The binder covers a surface of a gammaproteobacterial ChrR-like cupin domain protein made of a short strand, the helical stretch that follows it, and nearby loops, one of them from close to the N-terminus. Structures and binding changes here are all computed predictions, not measurements.

Target sequence: MTTYEFDYYAVNWQQLTDFNNFYYYIFDVDETHQLVDVIFHFLPHTPIVLHRHCAINHTFVIHGEHRIYYPNGELKEIRPTGSYTISQPDDSPHRECGGDDGTIVLFNIRGTRGVMYEIMDDDGTVIAEFDMAAFKELFKLQEIGTVLTD

Starting minibinder: GESFTARLLKKMRKALEELVKELKKRNDDDDDDDDGPLTPEEMKDIIKERMRDFADKTKDDVGDDEVEEKKFNFFVRLLSNALFAALAKLLQ

The predicted pose of the binder on its target:
Amino acid sequence: MTTYEFDYYAVNWQQLTDFNNFYYYIFDVDETHQLVDVIFHFLPHTPIVLHRHCAINHTFVIHGEHRIYYPNGELKEIRPTGSYTISQPDDSPHRECGGDDGTIVLFNIRGTRGVMYEIMDDDGTVIAEFDMAAFKELFKLQEIGTVLTD
Amino acid sequence: GESFTARLLKKMRKALEELVKELKKRNDDDDDDDDGPLTPEEMKDIIKERMRDFADKTKDDVGDDEVEEKKFNFFVRLLSNALFAALAKLLQ
Repeated sequence: MTTYEFDYYAVNWQQLTDFNNFYYYIFDVDETHQLVDVIFHFLPHTPIVLHRHCAINHTFVIHGEHRIYYPNGELKEIRPTGSYTISQPDDSPHRECGGDDGTIVLFNIRGTRGVMYEIMDDDGTVIAEFDMAAFKELFKLQEIGTVLTD
Repeated sequence: GESFTARLLKKMRKALEELVKELKKRNDDDDDDDDGPLTPEEMKDIIKERMRDFADKTKDDVGDDEVEEKKFNFFVRLLSNALFAALAKLLQ
């Protein structure tokens, strides 16, 4: 069996401005099957904005440690390289980041009912919702960037 | 159907597509301008001005309550990121 090694530099990483603690790349947005495949690179020890999963999310840790924190900042869970986790919808809000070497995680989001993520401020107020249509637009924005660099 | 986030992202994508087309055309039609091709700094200024105008127009779609204002502020942050990404790729 040939061992496949993940090539970090083959990914055209995307970044949202003012969100300097993670990068992402959308592999696919499948409207027929209501699936989103997206890879994240979370930086070391810098938890991202408070959010909640509203869809089933399958997570595979490709590299490093995936660290999950309660809203109050206490460590909830560490998921080492090779971990495979299935998150149910309506989980409690959390923050996440990488360990000392960061983390690279693959998310397969199963958004059959609409909203996939709720983004919250520190008071727990939902300030943004990401559904299939939102990921479709992010995917198109990602494609615009690719065309411009060619 | 679609979320507020999706509607704002779609408007942002269309505004960026138009802006990129205008910047590319302006650089290609440089012969009518004594100043020569746009510099990276001039491009940044034009993009900032156009995206500010876009944000002002989009603000009219936002309600007055505190929750709608927070959602708009989040959208403005996303808009700034897309502008920066487009500018970085144009200058590459």

The binder has 92 residues, so higher numbers belong to the target, and I flag target residues with lower ones. The binder's first helix runs along the target from Glu129 to Leu148, while its third meets Ile127 and the target's Leu16 to Phe19 loop. Each variant is compared with the template, the best design so far.

The K71Q change is predicted to help binding and gives the new template. Both side chains rest against Ile127 from the third helix, so that contact does not explain the gain. Nearby, Lys70 loses its salt bridge to Asp123, but Ser3 gains a hydrogen bond to the Glu129 backbone and Arg77 pairs with the target's Asp18, so the benefit may be indirect.

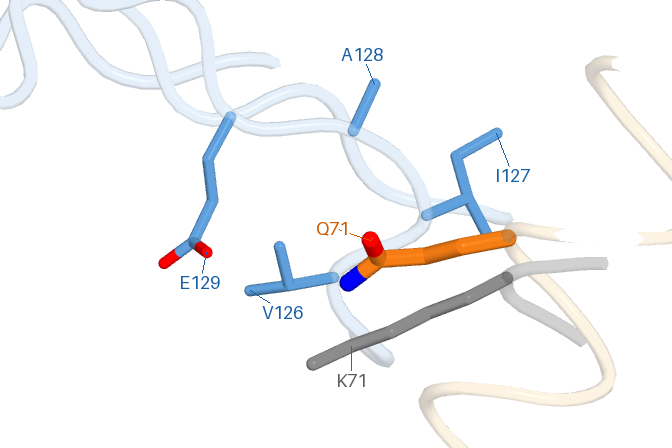
K71Q beside Ile127 and Ala128, with the old side chain gray, the new one orange and target residues blue. Each close-up shows one of several predicted models, with close polar atoms joined by dashes; some don't hold up in repeat predictions, and the text doesn't count them.

Introduced into the template, T5K+K10T+A86Y produces a predicted loss in binding. Lys5 adds a salt bridge to Asp131, Thr10 hydrogen-bonds to Glu137, and Tyr86, where alanine only grazed Leu148, reaches Leu141, Gln142 and the target's Gln14. However, the binder shifts and Ser3 loses its hydrogen bonds to Glu129 and Asp131, which may outweigh the additions.

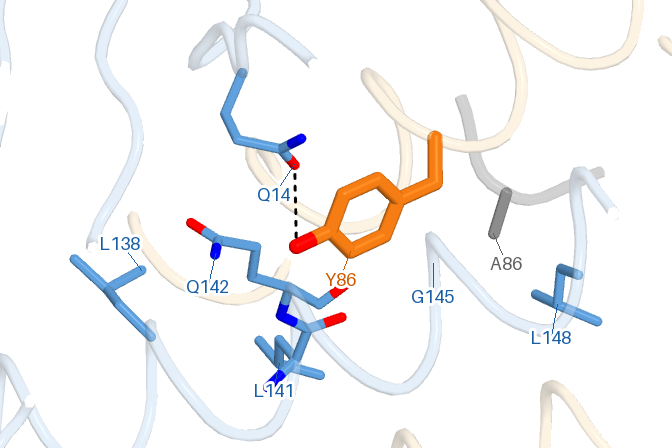
A86Y with the target's Gln14, Leu141, Gln142 and Gly145.

The S3W+E17M+L78M variant is modelled to bind far less tightly than the template. Met17 and Met78 keep their predecessors' contacts with Ile144 and the target's Leu16. Trp3 lies against Val115 and Asp131 but makes none of the serine's hydrogen bonds. I suspect that loss, although the three replacements cannot be separated.

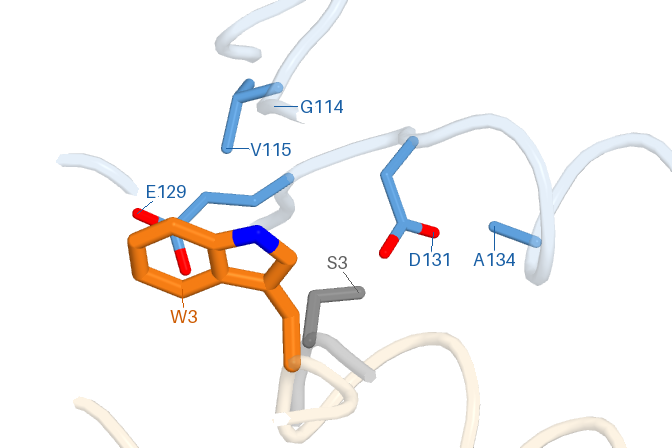
S3W near Val115, Glu129 and Asp131.

All told, the E17D variant is expected to bind the target more weakly. Glu17, on the first helix, leans on Ile144, and aspartate, one methylene shorter, hardly reaches it. That probably costs a little nonpolar contact.

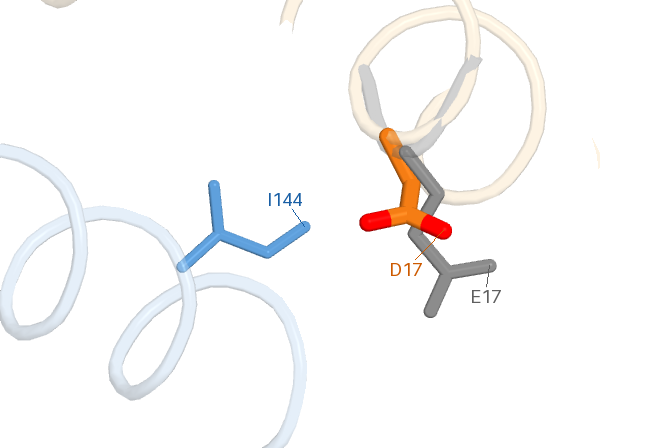
E17D opposite Ile144.

The F4L+L16M+F72Y change improves predicted binding, and all three replacements enter the template. Positions 4 and 72 have no lasting target contact before or after. On the first helix, Leu16 only brushed Leu141 and Ile144, whereas the longer, flexible methionine settles against both. Asn81 also gains a hydrogen bond to the target's Asp18. Met16 is a plausible contributor, but it is not tested alone.

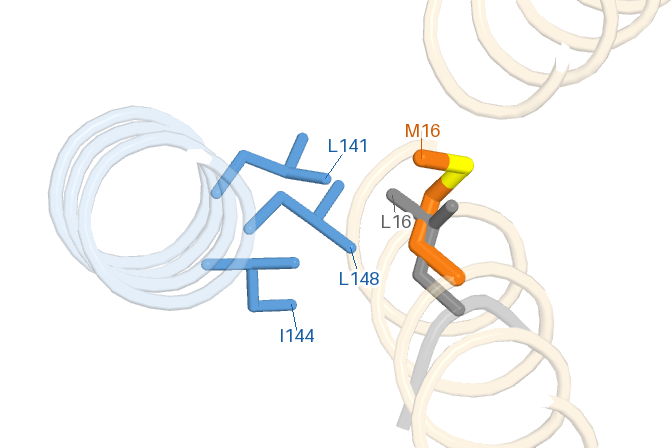
L16M facing Leu141, Ile144 and Leu148.

Introducing S3T+R13F+N81S produces a large computed loss. Thr3 preserves the serine's hydrogen bonds, and Ser81 trades a bond to the target's Asp18 for backbone bonds along the same loop. Phe13 lies on Lys140, Leu141 and Ile144 but cannot replace the arginine's salt bridge to Glu137. The binder also shifts, drawing Met16 off Leu141.

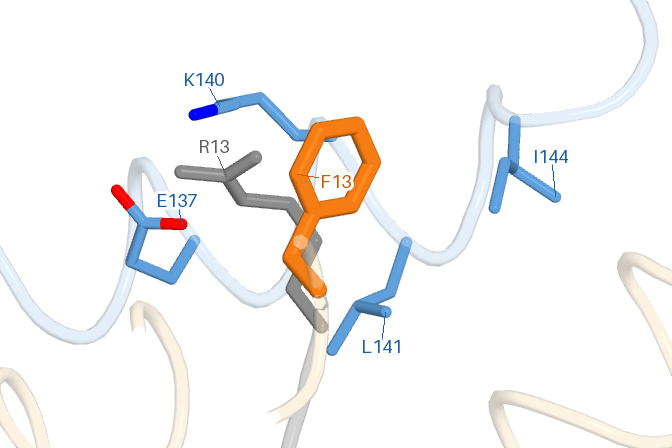
R13F among Glu137, Lys140, Leu141 and Ile144.

With L9R+F74D, the complex is predicted to be far weaker, and no reliable binding position emerges. In the template, Leu9 sits against Phe130, Ala134 and Glu137, and Phe74 against Ile127, Ala128 and the target's Phe19. Putting charges into both largely nonpolar sites presumably costs too much, though either might do most of the damage.

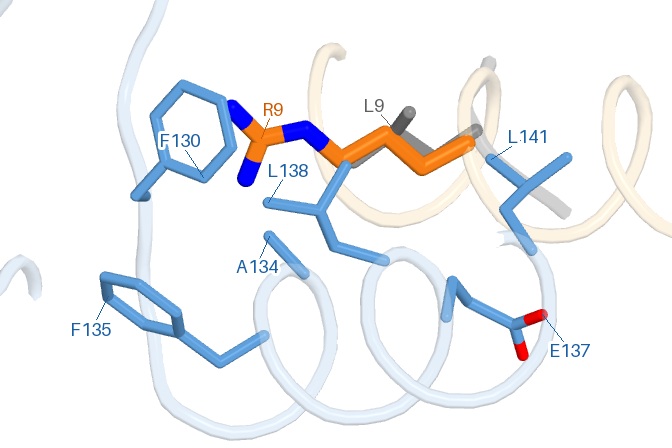
L9R near Phe130, Ala134 and Leu138, with the variant superimposed on the template's pose.

The E17D+A82M variant is predicted to bind more strongly and becomes the template. Asp17 again scarcely meets Ile144. Ala82 made no steady contact, but methionine reaches from the third helix to Leu141, while the binder's Met12 lets go of that residue. Since E17D alone was unfavorable in an earlier template, I infer that the new nonpolar contact from Met82 supplies the gain.

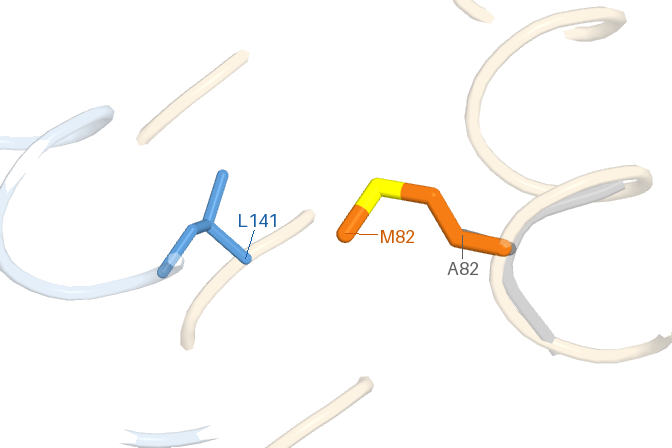
A82M next to Leu141.

The T5I+R13F change hurts predicted binding severely. Ile5 touches Ala128 and Phe130 but lacks the threonine's hydrogen bond to the Glu129 backbone, and Phe13 again gives up the Glu137 salt bridge. Met16 also comes away from Leu141 and Ile144. Polar links are lost at two places on the first helix, and this variant cannot apportion the cost.

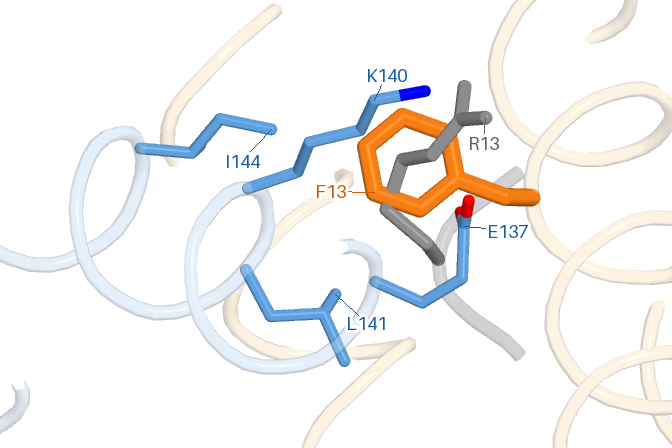
R13F beside Glu137, Lys140, Leu141 and Ile144.

Placed in the template, R77K produces essentially no net change in predicted binding and is not kept. Arg77, on the third helix, by now only skims the target's Asp18. Lysine keeps the charge and lies closer, while Phe74 loses touch with Ala128, apparently an even exchange.

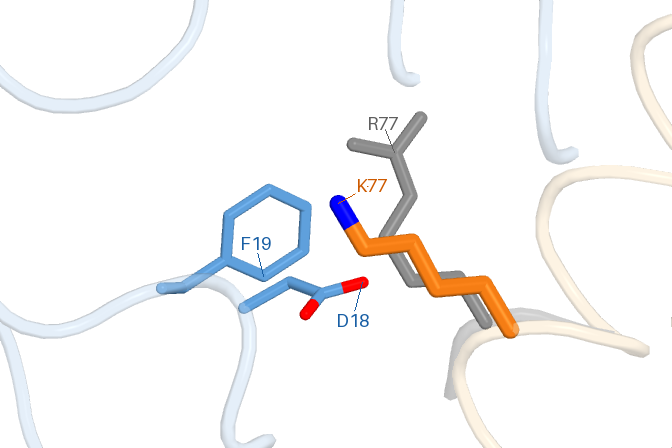
R77K near the target's Asp18 and Phe19.

The T5I variant is computed to bind far less tightly than the template. Isoleucine is branched like threonine and still meets Phe130, but it has no hydroxyl to offer the Glu129 backbone. Several contacts elsewhere rearrange too. A backbone group on a strand is costly to cover without a partner, which may be why extra hydrophobic bulk does not compensate.

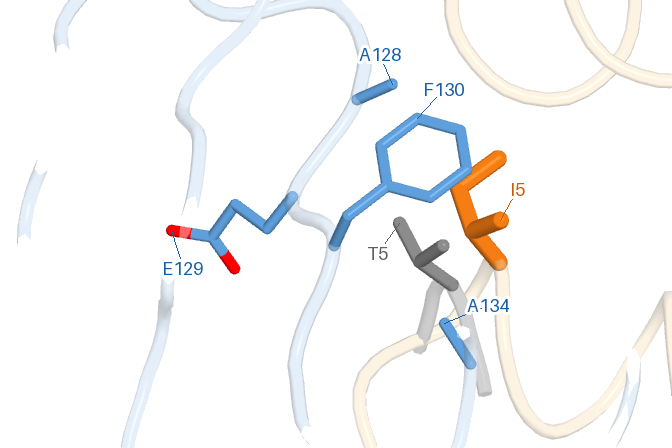
T5I against Ala128, Glu129 and Phe130.

Taken together, R13F+D30A+R77K is expected to bind much more weakly. Position 30 is in a loop with no steady target contact, and position 77 only grazes the target's Asp18 either way. With R77K neutral by itself, suspicion falls on Phe13 and the missing salt bridge.

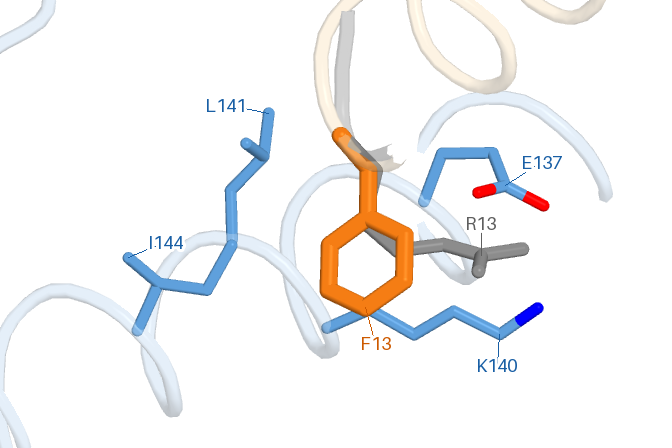
R13F with Glu137, Lys140, Leu141 and Ile144 around it.

The M16F change hurts predicted binding. The ring keeps the methionine's contacts with Leu141 and Ile144 and adds Leu148, while Phe74 slips off Ala128. The local contacts do not explain the loss; perhaps a rigid ring fits less comfortably than a flexible chain.

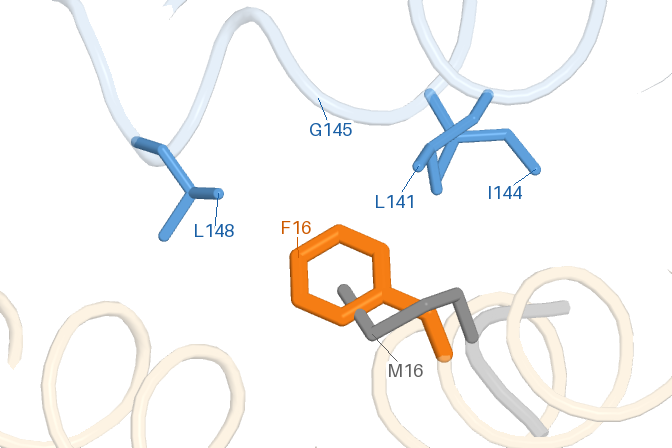
M16F against Leu141, Ile144 and Leu148.

Introducing K21E leaves modelled binding about where it was, and the template stays. Neither side chain at this first-helix position makes steady contact with the target, which probably explains why reversing the charge matters so little.

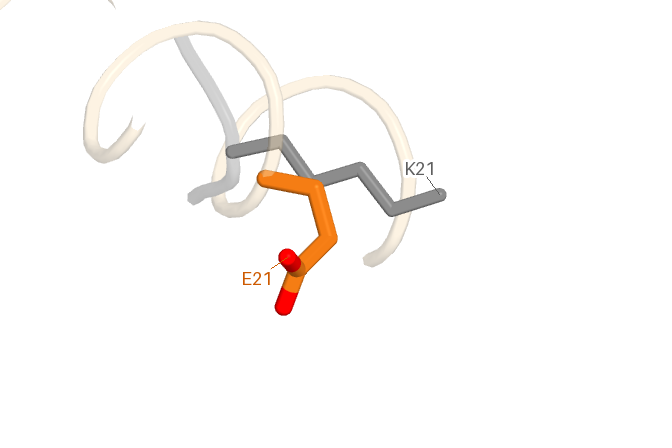
K21E, with no target residue close enough to draw.

With R13F alone, the complex is predicted to be far weaker than with the template. Phenylalanine retains the contacts with Lys140, Leu141 and Ile144, and even removes a positive charge from beside Lys140. What it lacks is the Glu137 salt bridge, so that pairing appears to be worth much more than the neighboring repulsion costs. This replacement could account for the losses in all the combinations containing it.

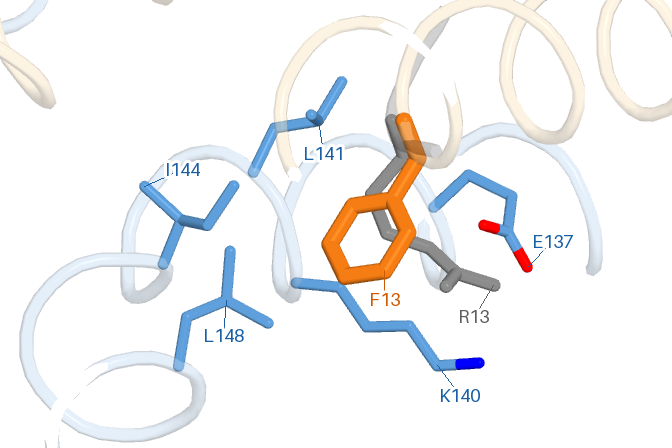
R13F amid Glu137, Lys140, Leu141, Ile144 and Leu148.

All told, T5I+N81S+F84L is predicted to bind far more weakly. Ser81 adds hydrogen bonds to the backbone of the target's Thr17 and Asp18, and Leu84 touches that same threonine, which Phe84 did not steadily do. Ile5 again lacks the bond to Glu129. Because T5I causes a large loss by itself, we learn only that the other two do not rescue it.

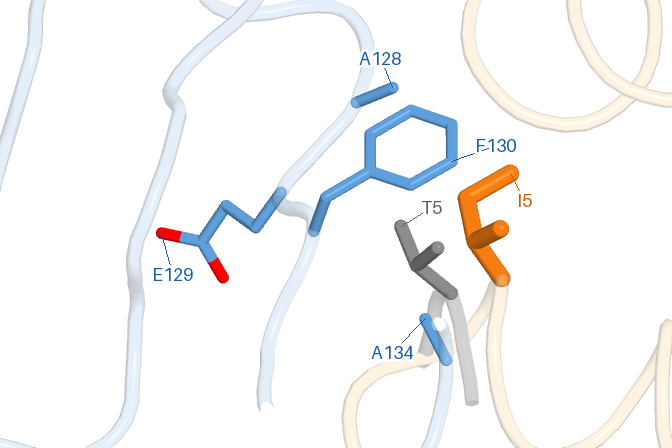
T5I near Ala128, Glu129, Phe130 and Ala134.

The best design overall carries F4L+L16M+E17D+K71Q+F72Y+A82M. It is predicted to bind far better than the starting design, and its interface is modelled with confidence.

Final sequence: GESLTARLLKKMRKAMDELVKELKKRNDDDDDDDDGPLTPEEMKDIIKERMRDFADKTKDDVGDDEVEEKQYNFFVRLLSNMLFAALAKLLQ

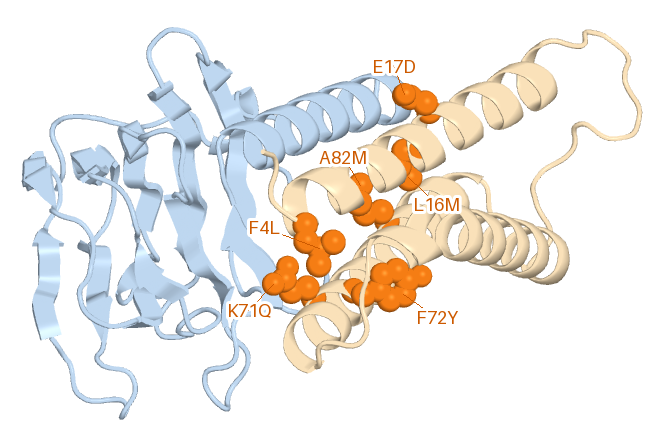
The final complex, with the target pale blue, the binder pale orange and side chains that differ from the start as orange spheres.

For this target, the predictions most clearly favor two polar anchors on the binder's first helix: a threonine at position 5 bonding to the Glu129 backbone, and an arginine at 13 pairing with Glu137. A small hydroxyl side chain at 3, bonding to Glu129 and Asp131, also looks useful, though the evidence comes from combined replacements. Around these, the favored design keeps nonpolar Leu9 over Phe130 and Ala134, and aromatic Phe74 across Ile127, Ala128 and the target's Phe19. Flexible methionines at 16 and 82 cover Leu141, glutamine is preferred to lysine at 71, and Lys70 pairs with Asp121 and Asp123. Positions 21 and 77 tolerate the replacements tried.

The predictions argue against trading either anchor for a hydrophobic side chain, charging positions 9 and 74 together, or putting a phenylalanine ring at 16. Added contacts do not reliably help on this surface, least of all when an existing hydrogen bond or salt bridge is lost in making them.